User: The target is the CXXX repeat peptide modification system protein from Bacillota, possibly just one domain of it: MDQKVVWELSEEDSNEIQDLFERKIALENLVKIVDLKDSDIYEKLLKDYGKTIREFEDWWKTKSSEYKWEGSNWWVDFTKNQVLTKV

The starting binder is a nanobody, numbered sequentially rather than by an antibody scheme: QVQLQESGGGLVQAGGSLRLSCAASGRSGRIIFMGWFRQAPGTEREFVAAIIGPIGKPYYADSVKGRFTISIDKAKNTVYLQMNSLKPEDTAVYYCAAETLRLKSYKEYYWGQGTQVTVSS

The predicted pose of the binder on its target:
Amino acid sequence: MDQKVVWELSEEDSNEIQDLFERKIALENLVKIVDLKDSDIYEKLLKDYGKTIREFEDWWKTKSSEYKWEGSNWWVDFTKNQVLTKV
Amino acid sequence: QVQLQESGGGLVQAGGSLRLSCAASGRSGRIIFMGWFRQAPGTEREFVAAIIGPIGKPYYADSVKGRFTISIDKAKNTVYLQMNSLKPEDTAVYYCAAETLRLKSYKEYYWGQGTQVTVSS
């Protein structure tokens, strides 16, 4: 896959999006293995998952608008605290 | 690989308490989920409680809310389940589960071998 670095994140910004990403993944996977007959916990997990997705997407929208990153699809390399895009 | 080791199960009278522990060892990246599931004979495995994300937000099944408390010691990668006001319906094998995330990839869930909790009336 061809890619290029478009931004170097501060440690604070990198931690923020990493926390959101980790919560998103954990909730997504937990929803798959919770018994659907326990509808109250299932609904709470779906609600929190939806909120986490919105926060995650809002972070990308805010940062991409503020810094005007090149490209249209971005992701983070958490090893290097870099934002990348596909070329 | 992550290995999960449960302890603290046993036999207890209804109304009593037990504390389960699950220690995670090995190297697999960051632990993003730790929690407990249980399975009684003839039933499907069901969710009990979990801690999710870096800030450790707890989640509980409705059947255990107010009676069970999950906590974590992040320095030891150990999750605890304090089980109070136990009922015969809590009788099950309790399984520890964890999910890890490497910075460039996902990992699947890891499961312990289980610890028996038996609540007599």

Where does it sit?

Reply: On a largely helical surface. The target's Ile25, Ala26, Leu27, Leu30, Ile33, Ile41 and Leu45 offer nonpolar contact, among polar residues such as Glu22, Arg23, Asn29 and Asp48. All structures and binding changes here are computed predictions, not observations.

User: The binder's Lys107, in CDR3, has no steady target contact. How does Lys107Ser affect the favourability of binding?

Reply: It is predicted to go up, and this mutant becomes the incumbent. Ser107 hydrogen-bonds to the target's Asn29, so a short hydroxyl probably suits this spot better than a long, charged chain.

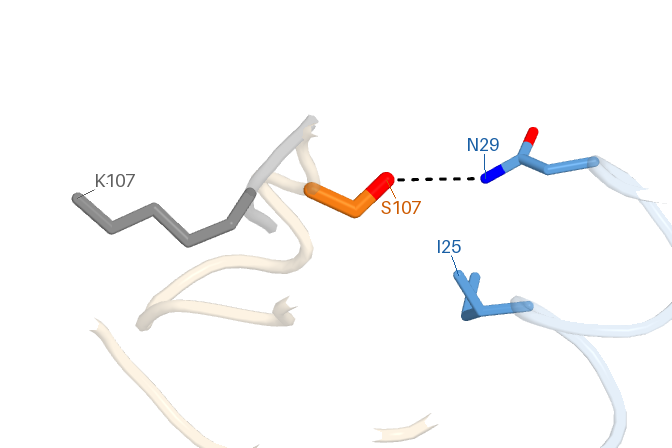
Lys107Ser beside the target's Ile25 and Asn29, with the old side chain gray, the new one orange and target residues blue. These views use one predicted model apiece and draw its polar contacts as dashes; the text follows the consensus of the predictions, so the two can differ.

User: Pro54 in CDR2 rests against the target's Asp19 and Glu22. Is binding enhanced by Pro54Ala?

Reply: No, it is essentially unaltered in the model. Ala54 makes backbone hydrogen bonds to both, which may offset the loss of the ring. The incumbent stays.

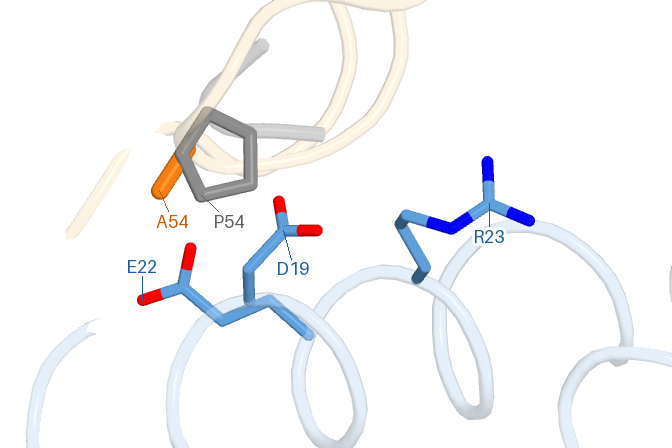
Pro54Ala with the target's Asp19, Glu22 and Arg23.

User: Tyr59 in CDR2 lies against the target's Leu27, Ile41, Lys44 and Leu45 and hydrogen-bonds to Asp48. Glu99 in CDR3 hydrogen-bonds to Asn29. What's the verdict on Tyr59Asn/Glu99Met?

Reply: Very unfavourable: predicted binding is far weaker, with no reliable placement on the target. Asparagine cannot cover the ring's broad footprint and methionine is a poor hydrogen-bond partner, so either could be responsible.

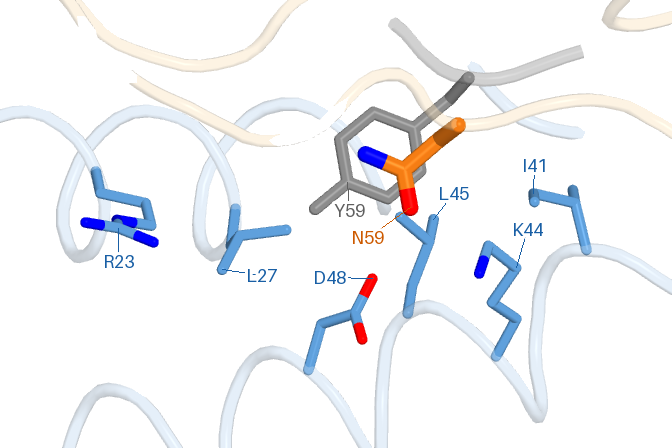
Tyr59Asn with the target's Leu27, Ile41, Lys44, Leu45 and Asp48.

User: Does Pro54Asn, at that same contact with Asp19 and Glu22, weaken or strengthen the grip?

Reply: Neither, the predicted grip is essentially unchanged. Asn54 touches the target's Gln18 and Asp19 and repeats alanine's backbone bonds, while the binder's Tyr59 loses contact with Ile41. Proline seems dispensable here.

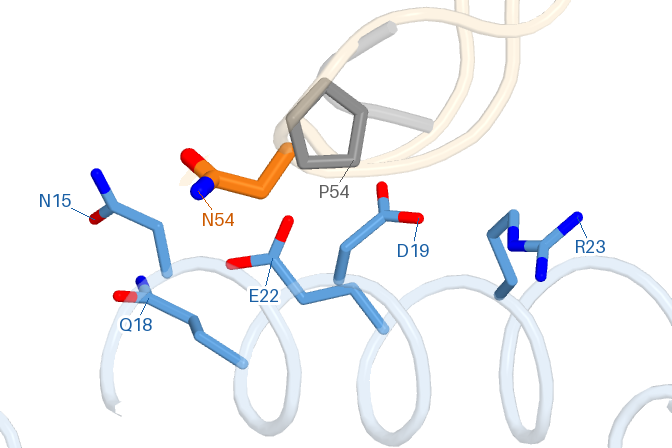
Pro54Asn with the target's Gln18, Asp19 and Glu22.

User: Arg30 in CDR1 forms a salt bridge with the target's Glu22, and Ile52 in CDR2 touches Leu27. Would Arg30Asn/Ile52Val make the binder better?

Reply: Probably not; it looks unchanged in the prediction. Asn30 hydrogen-bonds to Glu22 and Val52 still reaches Leu27, so each appears to cover its predecessor's role.

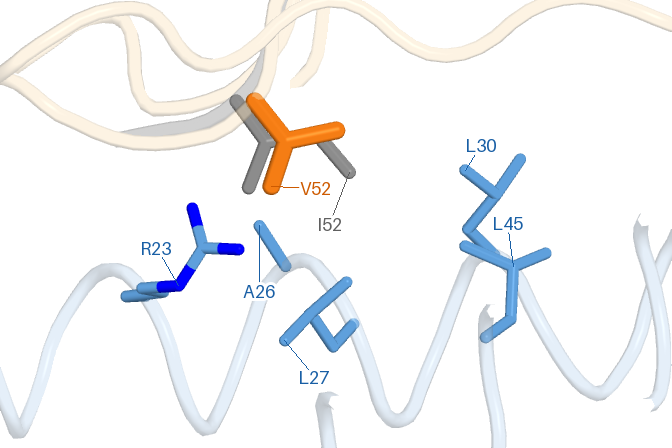
Ile52Val with the target's Ala26, Leu27 and Leu30.

User: Pro54 and Ile55 touch the target's Asp19, Tyr59 spans Leu27 to Asp48, and Leu101 touches Phe21. Is binding lost with Pro54Leu/Ile55Thr/Tyr59Phe/Leu101Ile?

Reply: Yes, predicted binding declines. Leu54 has no steady contact, Thr55 only grazes Asp19, and Ile101 shifts to Ile25. Phe59 keeps just Leu45 and Asp48, without the hydrogen bond. The missing hydroxyl is a plausible cause, but it is not isolated.

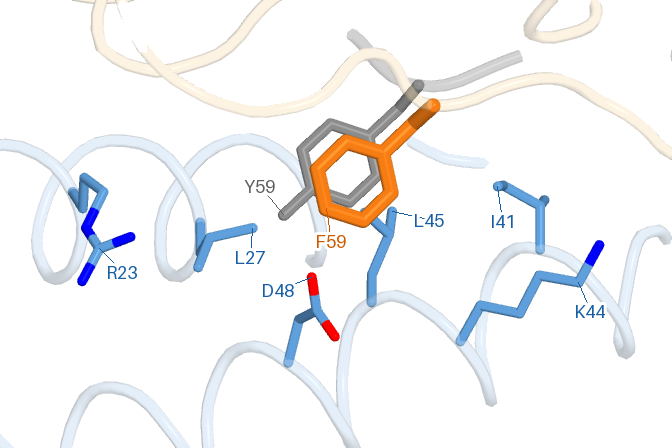
Tyr59Phe with the target's Leu27, Leu45 and Asp48.

User: How does Ile52Tyr, at the contact with the target's Leu27, affect the favourability of binding?

Reply: It is predicted to go down, although Tyr52 touches Arg23 and Ala26 as well as Leu27. The ring may be too bulky to sit comfortably against this helix.

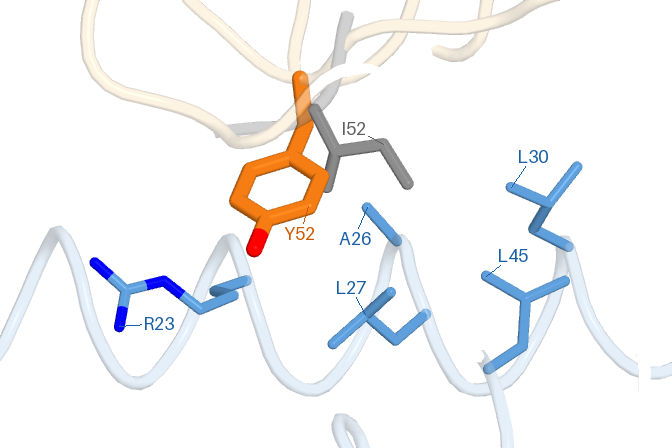
Ile52Tyr with the target's Arg23, Ala26 and Leu27.

User: Arg30 pairs with the target's Glu22, Ile32 covers Glu22, Ile25 and Ala26, Gly53 grazes Arg23, and Tyr59 has its broad patch. Is binding enhanced by Arg30Lys/Ile32Glu/Gly53Arg/Tyr59Asn?

Reply: No, it is greatly diminished in the model, which finds no convincing complex. Glu32 and Arg53 would face like charges on Glu22 and Arg23, and the tyrosine ring is gone again. Any of these could contribute.

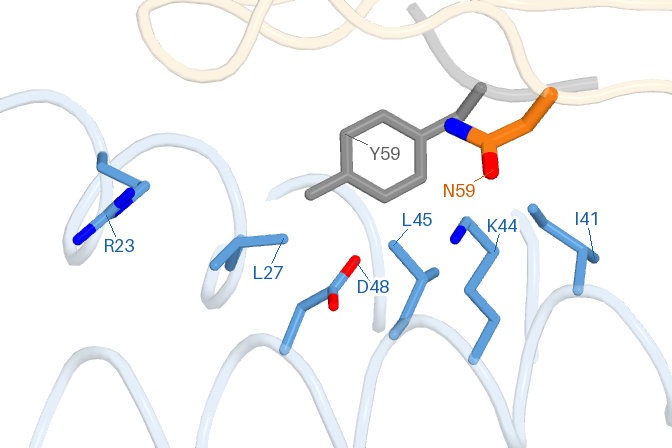
Tyr59Asn with the target's Arg23, Leu27, Leu45 and Asp48.

User: Besides Arg30 at the target's Glu22, Phe33 touches Leu30, Lys57 pairs with Asp48 near Arg23, and Ser105 brushes Phe21. What's the verdict on Arg30Ala/Phe33Asp/Lys57Arg/Ser105Lys?

Reply: Very unfavourable, with much weaker predicted binding. Ala30 and Lys105 make no steady contact, and Arg57 sits near the positive Arg23 and Lys51 without the salt bridge. Asp33 touches Ala26 instead, and the binder's Phe47 also leaves Leu30. Lost nonpolar cover and charge repulsion probably both matter.

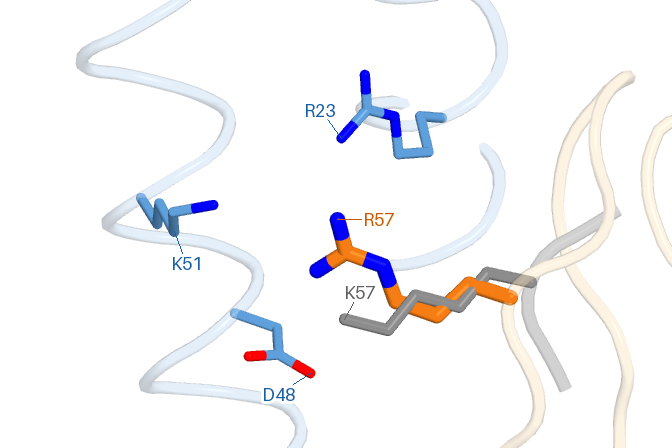
Lys57Arg with the target's Arg23, Asp48 and Lys51.

User: Ile52 touches the target's Leu27 and Ser107 bonds to Asn29. Does Ile52Leu/Ser107Asn weaken or strengthen the grip?

Reply: It is predicted to weaken it. Leu52 touches Ala26 and Leu27, while Asn107 only skims Ile25 and Asn29. Losing serine's hydrogen bond is a likely cause, though leucine's shape may contribute.

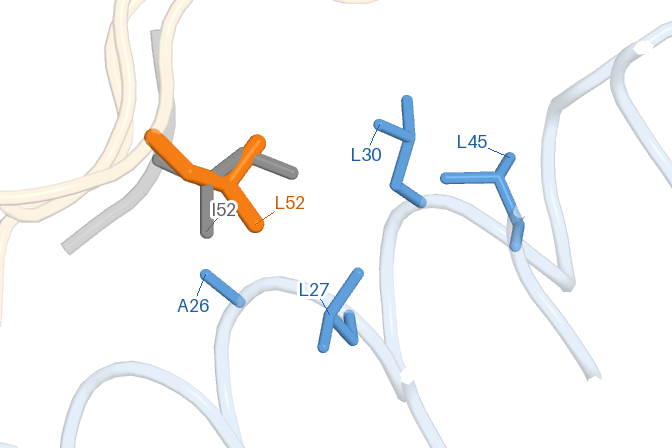
Ile52Leu with the target's Ala26, Leu27 and Leu30.

User: Lys57 pairs with the target's Asp48 but lies near Arg23, and Glu99 bonds to Asn29. Would Lys57Thr/Glu99Asn make the binder better?

Reply: Probably, yes: predicted binding improves, making this the incumbent. Thr57 gives up the salt bridge but removes a positive charge beside Arg23, while Asn99 keeps the Asn29 bond without a charge. The binder's Ala50 also gains contact with Leu30. Neutral side chains may suit these spots, though the credit cannot be divided.

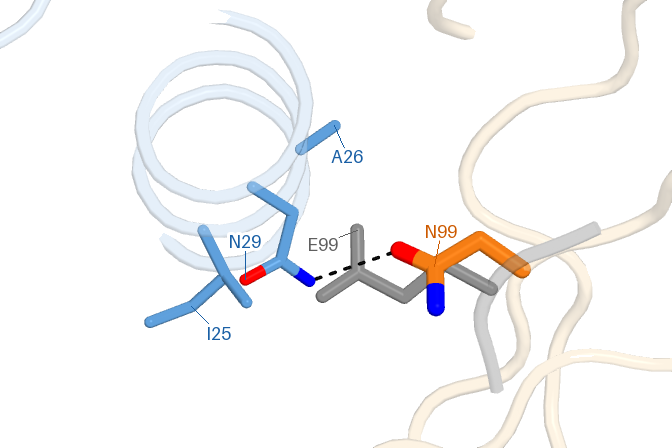
Glu99Asn with the target's Ile25, Ala26 and Asn29.

User: Ile32 covers the target's Glu22, Ile25 and Ala26, and Ile52 now touches Ala26, Leu27 and Leu30. Is binding lost with Ile32Leu/Ile52Val?

Reply: No, it's preserved in the prediction, and the incumbent stays. Leu32 keeps the same partners. Val52 only brushes the helix, but the binder's Phe33 picks up Asn29 and Ile33, perhaps compensating.

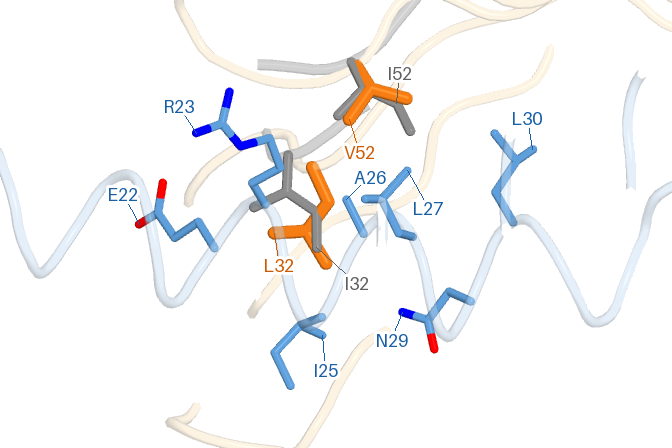
Ile32Leu/Ile52Val with the target's Glu22, Ile25, Ala26, Leu27 and Leu30.

User: How does Ile32Leu alone, over the same patch, affect the favourability of binding?

Reply: It is predicted to be unaffected. Leu32 again covers Glu22, Ile25 and Ala26, and Phe33 makes the same gains. These equally sized side chains seem interchangeable here.

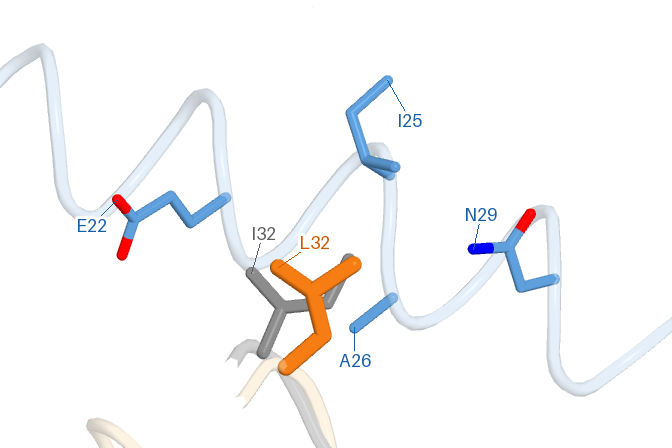
Ile32Leu with the target's Glu22, Ile25 and Ala26.

User: Arg102 in CDR3 has no steady target contact. Is binding enhanced by Arg102Tyr?

Reply: No, it is essentially unaltered in the model. Tyr102 makes no lasting contact either, which probably explains the indifference.

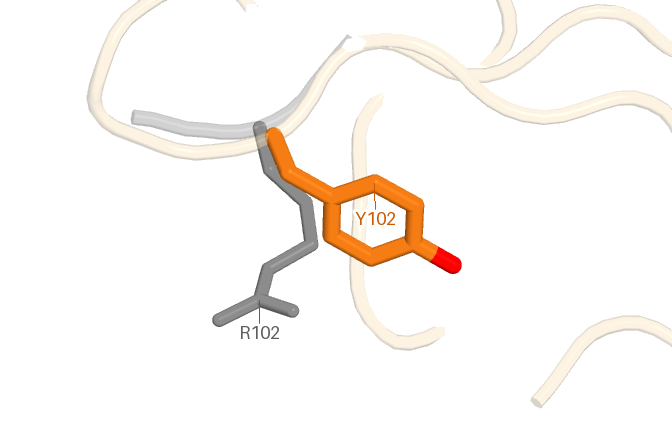
Arg102Tyr, with no target residue close enough to draw.

User: Ser28 in CDR1 also lacks steady contact. What's the verdict on Ser28Gly?

Reply: Neutral. Predicted binding is unchanged, and Gly28 stays off the target. The binder's Thr57 and Tyr59 gain hydrogen bonds to Arg23, without evident benefit.

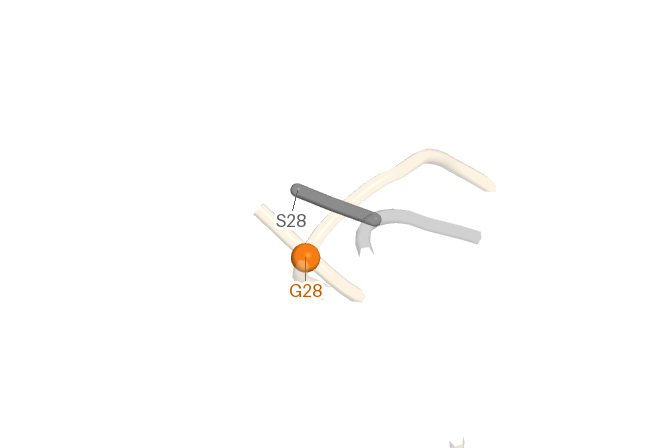
Ser28Gly, with no target residue close enough to draw.

User: Ile32 covers the target's Glu22, Ile25 and Ala26, Leu101 touches Phe21, Glu22 and Ile25, Ser105 has no steady partner, and Tyr109 grazes Asn29 and Ile33. Does Ile32Val/Leu101Phe/Ser105Thr/Tyr109Phe weaken or strengthen the grip?

Reply: It weakens the predicted grip. Val32 loses Ile25 and Phe101 loses Glu22, while Phe109 settles against Asn29 and Ile33 and Thr105 stays clear. Thinner packing around Glu22 and Ile25 may be the cost, but no mutation is isolated.

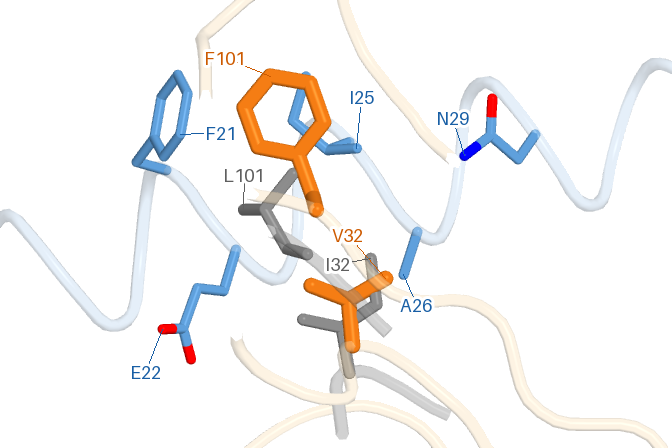
Ile32Val/Leu101Phe with the target's Phe21, Glu22, Ile25 and Ala26.

User: Ile32 and Ile52 touch the target's helix between Glu22 and Leu30, while Ile55 and Thr100 now have no steady contact. Would Ile32Leu/Ile52Val/Ile55Ser/Thr100Val make the binder better?

Reply: Probably, yes: it is predicted to bind better and becomes the incumbent. Leu32 keeps its patch, Val52 touches Leu27, and the binder's Phe47 gains a backbone hydrogen bond to Asp35. The first two mutations are neutral as a pair, pointing to Ser55, Val100 or the combination. Neither of those residues steadily touches the target, so their contacts don't explain the gain.

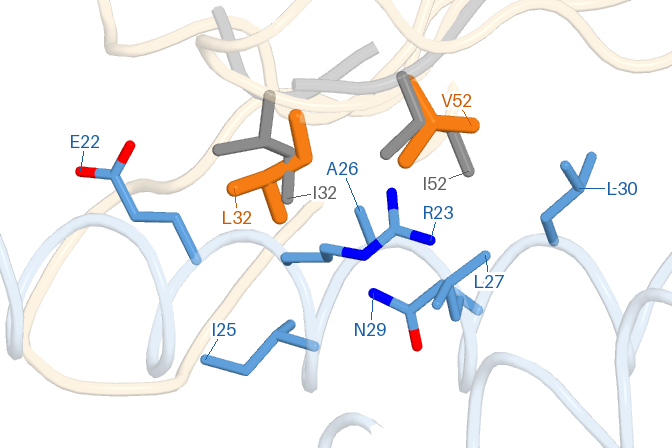
Ile32Leu/Ile52Val with the target's Glu22, Ile25, Ala26 and Leu27.

User: Leu32 covers the target's Glu22, Ile25 and Ala26. Is binding lost with Leu32Ala?

Reply: Yes, predicted binding declines. Ala32 reaches only Ala26, and Phe47 loses its bond to Asp35. The binder's Leu101 gains contact with Glu22 and Ile25, but apparently cannot replace the missing bulk.

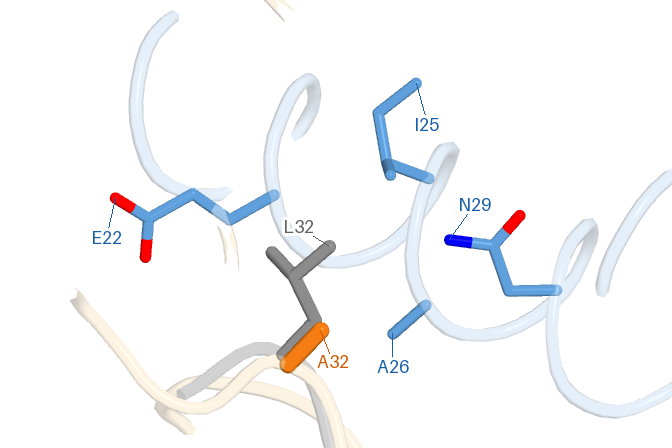
Leu32Ala with the target's Glu22, Ile25 and Ala26.

User: Which design comes out best?

Reply: The incumbent carrying Ile32Leu/Ile52Val/Ile55Ser/Lys57Thr/Glu99Asn/Thr100Val/Lys107Ser. It is predicted to bind far better than the start, with moderate confidence in the modelled interface: QVQLQESGGGLVQAGGSLRLSCAASGRSGRILFMGWFRQAPGTEREFVAAIVGPSGTPYYADSVKGRFTISIDKAKNTVYLQMNSLKPEDTAVYYCAANVLRLKSYSEYYWGQGTQVTVSS

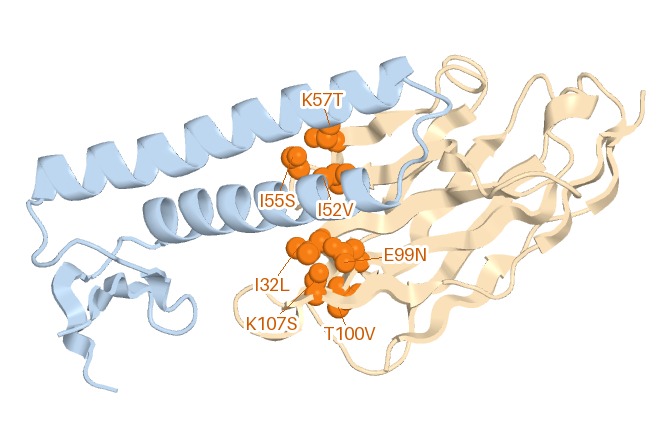
The final complex, with the target pale blue, the binder pale orange and side chains that differ from the start as orange spheres.

User: What does this target want from a binder?

Reply: The predictions favour nonpolar cover for its helices, with short, neutral hydrogen-bonding groups alongside. On the binder, that means leucine or isoleucine at 32 over the target's Ile25 and Ala26, and valine or isoleucine at 52 against Leu27. Phe33 covers Leu30 and Ile33, with framework residues Phe37 and Phe47 extending the patch.

Tyr59 spans Leu27, Ile41 and Leu45 and bonds to Asp48. Every mutant replacing it fares worse, though always with other mutations present. Ser107 and Asn99 suit the target's Asn29, Thr57 sits beside Arg23, and arginine or asparagine at 30 can engage Glu22.

The predictions disfavour alanine at 32 and tyrosine at 52. Less directly, they warn against acidic residues at 32 and 33 and positive charge near the target's Arg23.